# Mutating a nanobody against an ArsR-family regulator

The target is an ArsR-family transcriptional regulator from Anoxynatronum, possibly a single domain of it.

Target sequence: MPHNSDNTTMIQLQQAADLLKAMGHPVRLCILKRLTDRGVTNVQQLQHCLSVPQSTVSQHLAVLRNAGIIQGQRQGLEIHYQIIHPQVPALIHQLQLSMNDDSSP

Starting nanobody: QVQLVESGGGLVQVGGSLRLSCVVSGSISKLELMGWYRQAPGKRREMVADIYDNGITYYAGSVKGRFTISRDNAKKTSYLQMNNVKPEDTGVYYCRLIVKEVYWGQGTQVTVSS

Computed backbone of the complex, before any changes:
């Protein structure tokens, strides 16, 4: 087994592990499920996940942003978030999460 | 620069069919995740379907069994075949592309009439 092949495999495994660690929290999974379902959303719309304060949502958004999973874009006084990691929607789909949703804006 | 252009929207009767297309143009070599979202007036944008470059697909529960997403990698195009349409399918349909960045089209209107 070539050492170059082993090194490339370990890098891929480390990147996958880092992705999973960044996703591995109930609040962050809720955030990612909402973003998968809606494509784009803001912090106020995310606060209903697990009934947590806005400051807690913002801390978890920072973890996801720093991990390269989501991107925030300021629009006036709000920041709008979207998933930018192509593998994350598939992971969320496979978890088959069901969540109560407010169908009204 | 990358652009996504939707087409195929319009008026369709309840129970009818419509096919939407999304063409990706610009200097982009890998179209990893293509998808369709929709937004009705006064509602949040919602996922409809996703398709990966390896052909794996995912659907929202509300459209599963009625809609089919497909892609033609050579034409850089995704398709949404909408069958047995219902009034709740009315809205603006957006295509989306994710390749470590996210791109959206401008949307195409689908109106379902009785």
């Amino acid at each position: 087994m070539p050492h170059n092949s082993d090194n490339t495999t370990m890098i891929q495994l480390q990147q996958a592990a880092d992705l999973l660690k960044a996703m591995g929290h109930p609040v962050r999974l809720c955030i990612l499920k909402r973003l998968t379902d809606r494509g784009v959303t803001n912090v106020q719309q995310l606060q209903h996940c697990l009934s947590v304060p806005q400051s807690t949502v913002s801390q978890h958004l920072a973890v996801l942003r720093n991990a390269g999973i989501i991107q925030g874009q300021r629009q006036g006084l709000e920041i709008h978030y979207q998933i930018i990691h192509p593998q994350v929607p598939a992971l969320i789909h496979q978890l088959q999460l069901s969540m109560n949703d407010d169908s009204s804006p | 620069q990358v652009q996504l252009v939707e087409s195929g929207g319009g008026l369709v009767q309840v129970g009818g069919s419509l096919r939407l297309s999304c063409v990706v143009s610009g200097s982009i070599s890998k179209l990893e995740l293509m998808g369709w979202y929709r937004q009705a007036p006064g509602k949040r944008r919602e996922m409809v379907a996703d398709i990966y470059d390896n052909g794996i697909t995912y659907y929202a529960g509300s459209v599963k069994g009625r809609f089919t997403i497909s892609r033609d990698n050579a034409k850089k195009t995704s398709y949404l075949q909408m069958n047995n349409v219902k009034p709740e399918d009315t809205g603006v349909y957006y295509c989306r592309l994710i390749v470590k960045e996210v791109y959206w089209g401008q949307g195409t209107q689908v109106t379902v009439s009785s």

The site spans target residues 35–40 and 82–94, combining helix, loop and strand. Numbering is sequential along each chain, with no antibody scheme. Nothing here is measured: all structures and outcomes are computed predictions.

Each candidate mutates the parent, the best binder so far, and replaces it only if predicted to be better.

## 1. L33Y

Binder L33, in CDR1, rests against target P89. Is L33Y predicted to impair binding?

Result: Yes, predicted binding is impaired. Y33 still meets P89. Binder R96 and I98 gain contacts, while R44 and K100 lose hydrogen bonds to target S104 and I84. The larger ring may shift the fit in this parent.

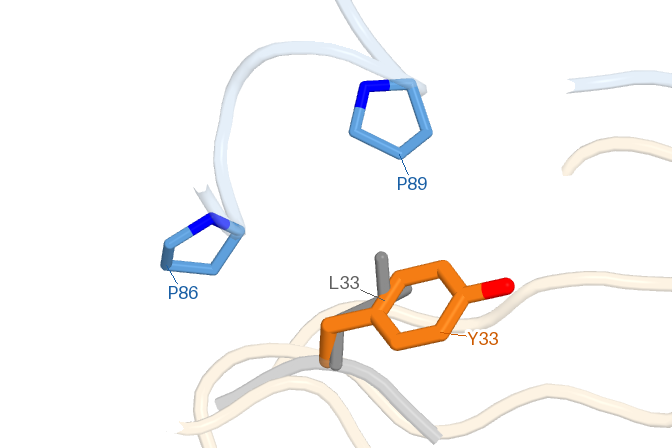
L33Y beside target P86 and P89, with the old side chain gray, the new one orange and target residues blue. Here and below, any dashes link polar atoms that lie close in one sampled model; some don't hold up in repeat predictions, and the text doesn't count them.

## 2. Y58N

Binder Y58, in CDR2, lies against target A90 and H93. Do the predictions make Y58N a priority?

Result: No, deprioritize it; predicted binding falls. N58 touches only H93, and binder D50 loses its hydrogen bond to that histidine. Asparagine probably covers too little of the helix.

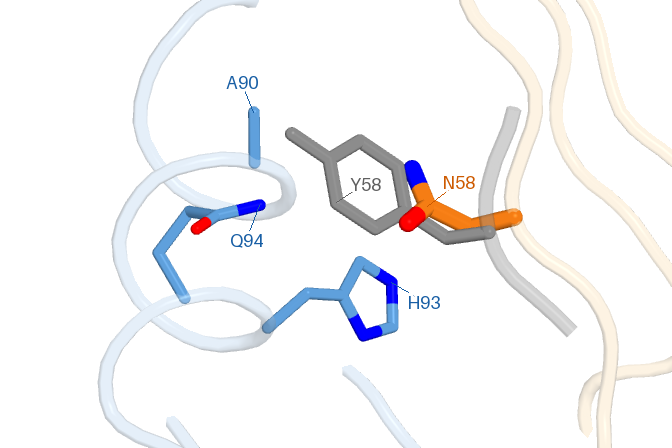
Y58N with target A90, H93 and Q94.

## 3. I56S

Binder I56, in CDR2, has no consistent target contact. Could I56S cost the binder some of its modelled grip?

Result: No, the modelled grip stays about the same. S56 also stays clear of the target, which probably explains the indifference.

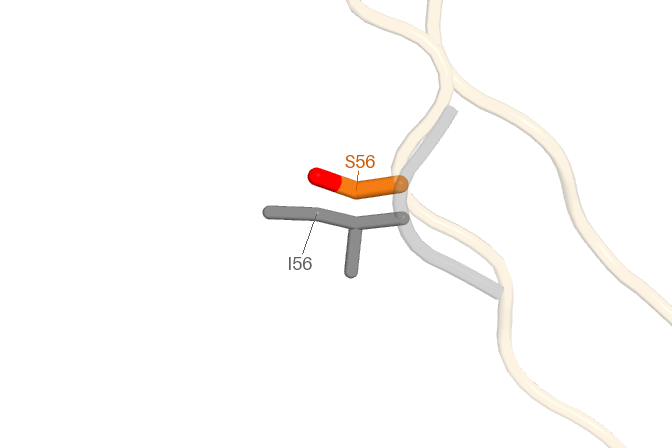
I56S, with no target residue near enough to draw.

## 4. V102P

Binder V102, in CDR3, touches target Q82. Is V102P expected to impair binding?

Result: Yes, predicted binding suffers. P102 reaches target Q82 and I84, and binder R96 gains hydrogen bonds, but the backbone bond between binder K100 and target I84 disappears. Proline may constrain this stretch of CDR3 unfavorably.

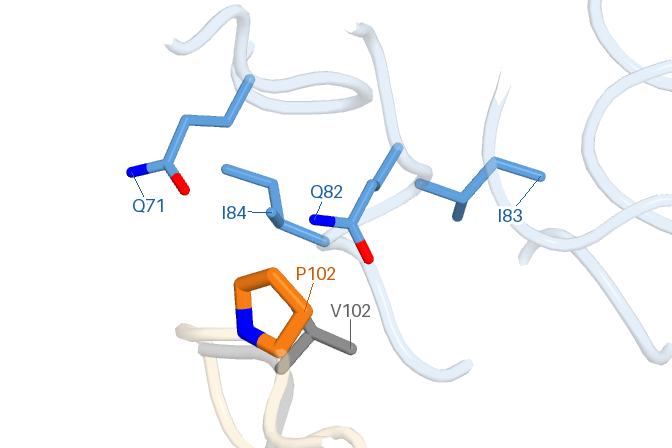
V102P with target Q82, I83 and I84.

## 5. L33T and D50A

Binder L33 contacts target P89, while D50, in CDR2, hydrogen-bonds to target H93. Should I prioritize L33T with D50A?

Result: No; predicted binding falls sharply, and the model cannot place the binder reliably. Alanine cannot make the H93 bond and threonine offers less nonpolar surface, but their effects cannot be separated.

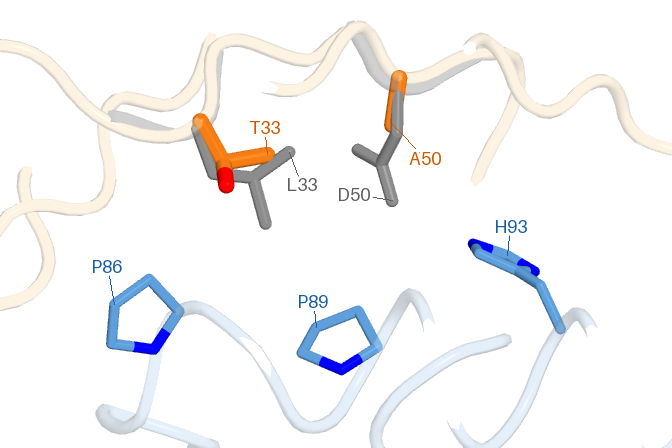
L33T and D50A laid onto the parent's pose, with target P86, P89 and H93.

## 6. D50H and Y58E

Binder D50 bonds to target H93, and Y58 covers target A90 and H93. Could D50H with Y58E weaken the modelled grip?

Result: Yes, the modelled grip loosens greatly, leaving no trustworthy pose. Changing the carboxylate and the ring together plausibly dismantles the pocket around H93.

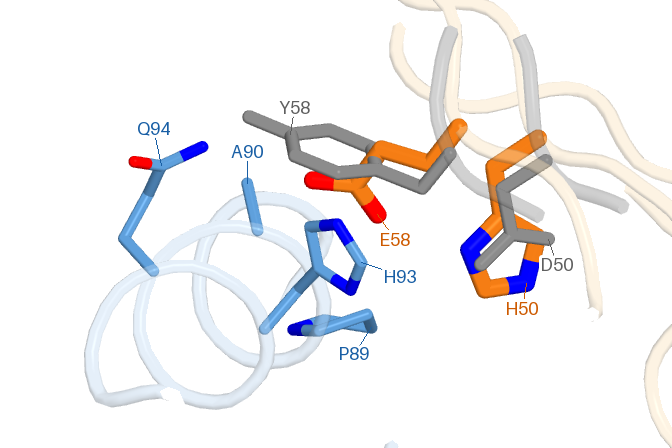
D50H and Y58E with target A90, H93 and Q94.

## 7. D50N and Y52L

Binder D50 bonds to target H93. Y52, also in CDR2, touches target P86 and A90 and hydrogen-bonds to their backbone. Is D50N with Y52L predicted to impair binding?

Result: Yes, predicted binding is severely impaired, and the binder's placement becomes uncertain. The pair removes a charge and an aromatic ring; either could matter.

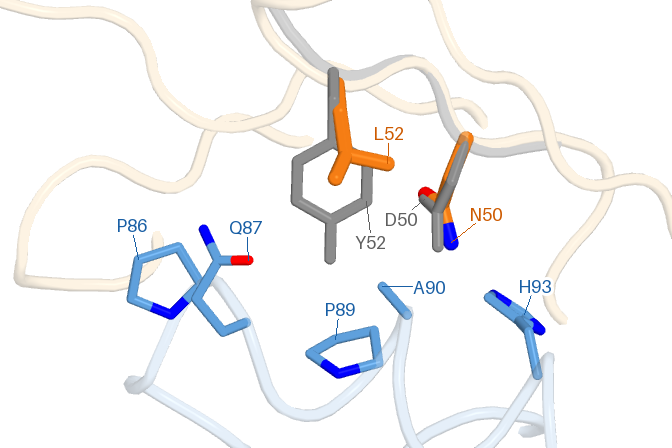
D50N and Y52L laid onto the parent's pose, with target P86, A90 and H93.

## 8. Y58T

Binder Y58 spans target A90 and H93. Does the model recommend making Y58T?

Result: No; predicted binding falls. Like asparagine, threonine keeps H93 but loses A90, and the bond from binder D50 to H93 goes too. This suggests the tyrosine ring helps position the histidine.

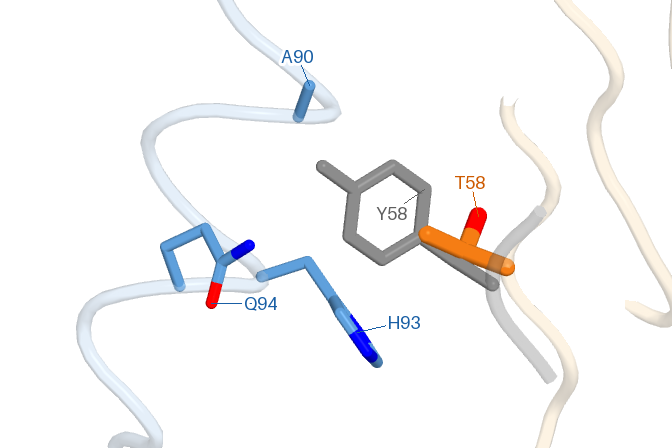
Y58T with target A90, H93 and Q94.

## 9. D50E

Binder D50 hydrogen-bonds to target H93. Could D50E cost some predicted grip?

Result: Yes, the predicted grip loosens. E50 keeps the bond, but binder framework residues Y37 and M47 lose their contacts with target T36 and H93, respectively. With the charge unchanged, the extra methylene probably upsets the spacing.

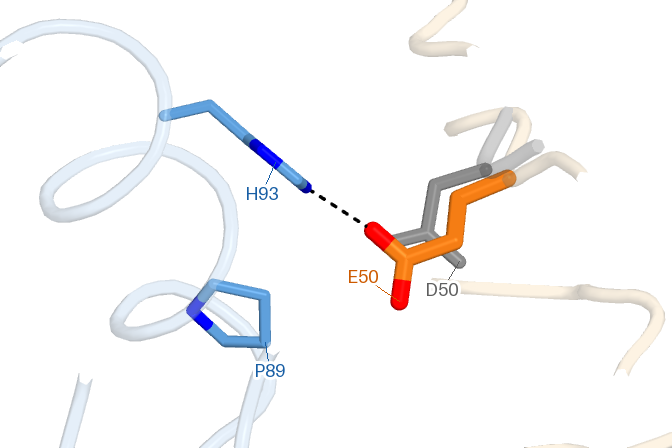
D50E with target P89 and H93.

## 10. L33V

Binder L33 sits against target P89. Does L33V impair binding in the model?

Result: Yes, modelled binding is impaired. V33 touches target P86 instead, and binder Y52 loses its hold on P86. Valine seems too short to reach P89.

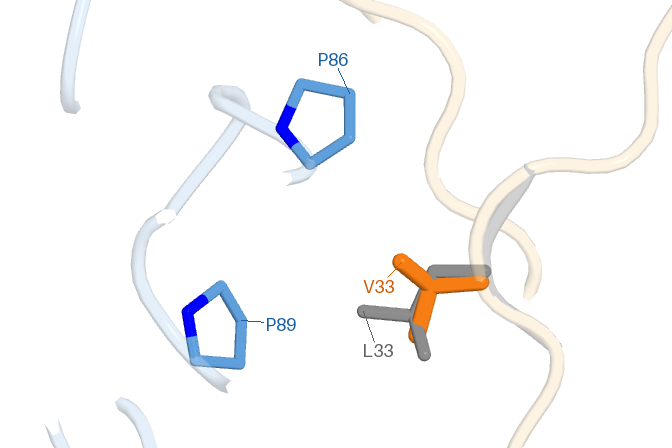
L33V with target P86 and P89.

## 11. I98F and E101V

In CDR3, binder I98 nestles against target I84 and P86, while E101 only grazes I84. Should I prioritize I98F with E101V?

Result: No; predicted binding drops steeply, and no dependable pose emerges. Phenylalanine may crowd the target loop, though losing the glutamate could also contribute.

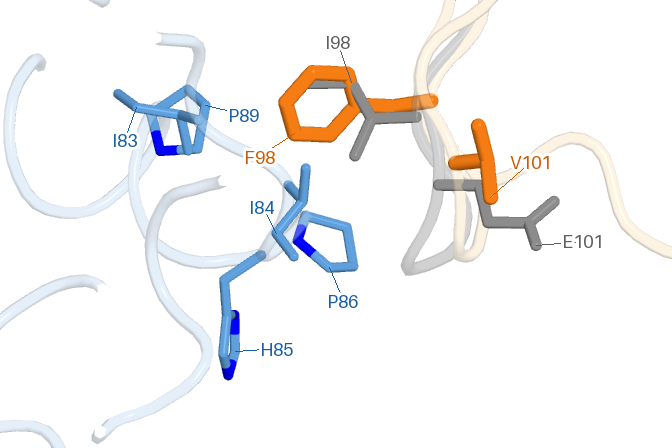
I98F and E101V with target I84, H85 and P86.

## 12. L33P and Y58L

Binder L33 meets target P89, and Y58 meets target A90 and H93. Could L33P with Y58L loosen the computed grip?

Result: Yes, the computed grip is far looser, with the docking unresolved. Proline may distort CDR1, and leucine lacks tyrosine's flat face; neither is tested alone.

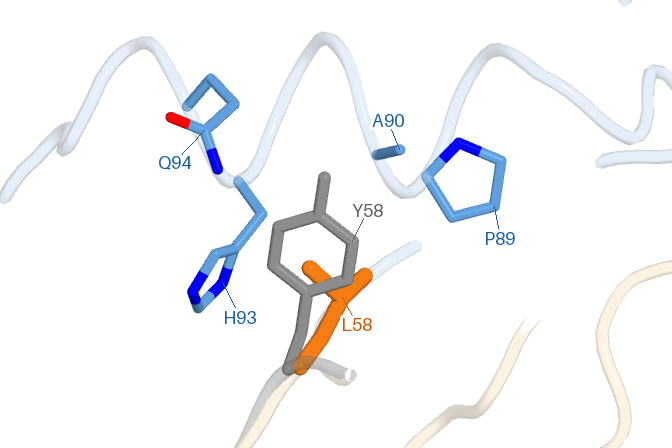
Y58L with target A90, H93 and Q94.

## 13. K100R and V102R

Binder K100, in CDR3, makes a backbone hydrogen bond with target I84, and V102 touches target Q82. Is K100R with V102R expected to impair binding?

Result: Yes, predicted binding is heavily impaired, and the model settles on no convincing arrangement. The bulky, charged arginines may fit poorly along the target strand.

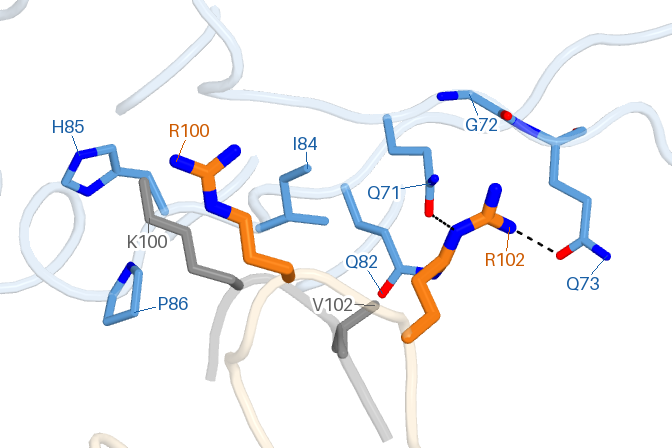
K100R and V102R with target Q82, I84 and P86.

## 14. Y52L

Binder Y52 contacts target P86 and A90, including hydrogen bonds to their backbone. Do the predictions make Y52L a priority?

Result: Not particularly; predicted binding is essentially unchanged. L52 simply leans on A90, so the tyrosine's bonds appear dispensable. Candidate 7's decline therefore probably reflects D50N, alone or in combination.

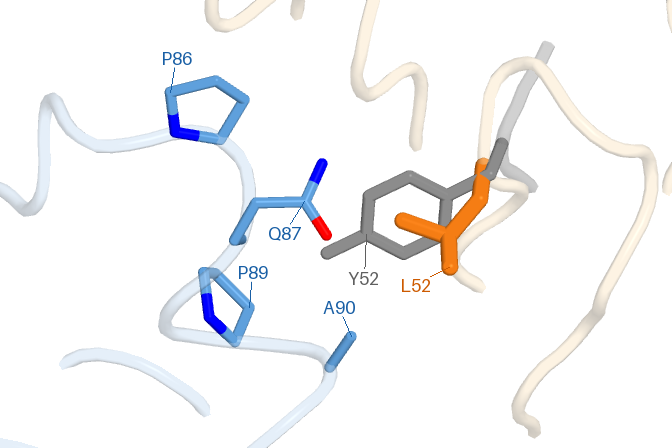
Y52L with target P86, P89 and A90.

## 15. Y52H

The parent's Y52 lies against target P86 and A90 and bonds to their backbone. Could Y52H cost some modelled grip?

Result: No, the modelled grip stays much as before. H52 hydrogen-bonds to target Q87 and the P86 backbone. Binder L33 and I98 gain contacts, while R44 releases target S104. Position 52 appears to tolerate varied chemistry.

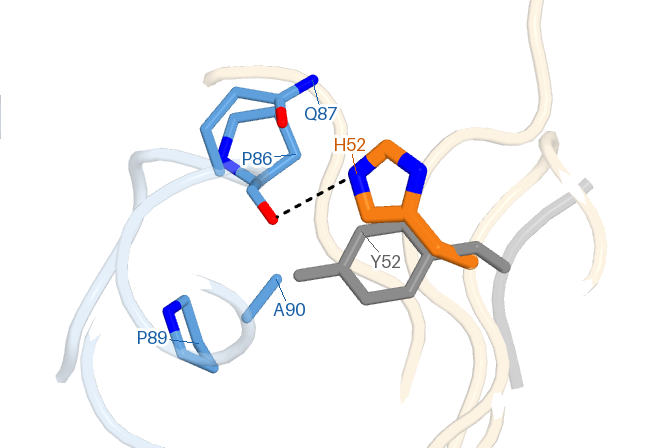
Y52H with target P86, Q87 and A90.

## 16. E32P and V102A

Binder E32, in CDR1, touches target P86 and hydrogen-bonds to target Q87; V102 touches target Q82. Is E32P with V102A predicted to impair binding?

Result: No, predicted binding improves, and this candidate becomes the parent. P32 keeps P86, A102 keeps Q82, and binder L33 adds P86. The Q87 bond goes, as does the backbone bond from binder K100 to target I84, so that loss alone is unlikely to explain candidate 4. Proline may steady CDR1, or alanine may ease the fit; neither can be credited separately.

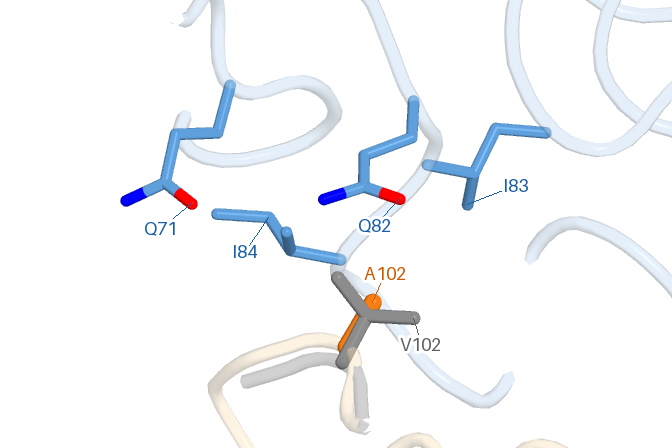
V102A with target Q82, I83 and I84.

## 17. V99T

Binder V99, in CDR3, only brushes target I84 and P86. Should I prioritize V99T?

Result: Yes, prioritize it; predicted binding rises, and V99T joins the parent. T99 is similar in shape, more polar and just as peripheral. The contacts do not explain the gain.

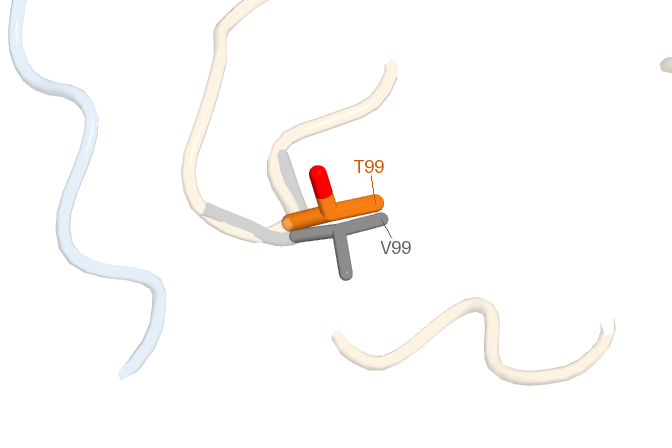
V99T, with no target residue near enough to draw.

## 18. L33Y

In the current parent, binder L33 touches target P86 and P89. Could L33Y cost some predicted grip here?

Result: No, the predicted grip tightens, and L33Y is kept. Y33 covers both prolines. Binder Y52 shifts from target P86 to P89, Y58 gains target Q94, and R96 bonds to the backbone of target G39, while I98 loses target I83. Since the same mutation hurts in candidate 1, the intervening changes probably help accommodate the ring.

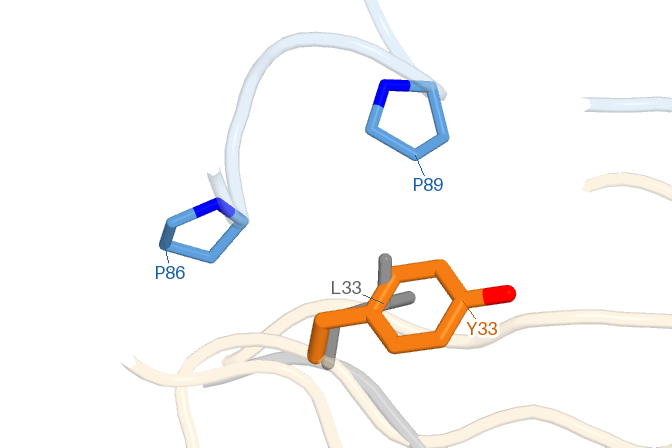
L33Y with target P86 and P89.

## The best design

Final sequence: QVQLVESGGGLVQVGGSLRLSCVVSGSISKLPYMGWYRQAPGKRREMVADIYDNGITYYAGSVKGRFTISRDNAKKTSYLQMNNVKPEDTGVYYCRLITKEAYWGQGTQVTVSS

This design carries E32P, L33Y, V99T and V102A. It is predicted to bind far better than the start, with a confidently modelled interface.

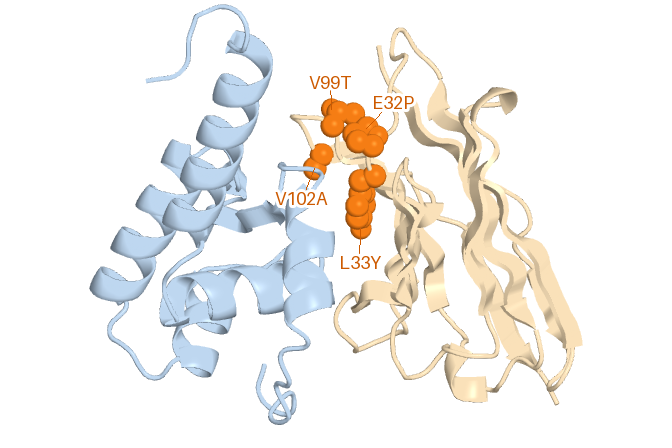
The final complex, with the target pale blue, the binder pale orange and side chains that differ from the start as orange spheres.

## What this target wants

Around target H93, the predictions favor a short acidic side chain at binder position 50 and tyrosine at 58, which also covers target A90 and Q94. Target P86 and P89 offer nonpolar surface, met by binder P32, Y33 and I98. Tyrosine at 33 is favored only in the background containing P32, T99 and A102. Binder position 52 accepts tyrosine, leucine or histidine, and 56 tolerates serine.

Binder Y37, M47, R96 and W104 hydrogen-bond to the target's 36–39 segment or Q82, but go unmutated, so their preferences are unknown.

The predictions argue against glutamate at binder position 50, small polar residues at 58, valine at 33 and proline at 102. Other replacements at 50, phenylalanine at 98 and arginines at 100 and 102 also warrant caution, though that evidence comes only from paired mutations.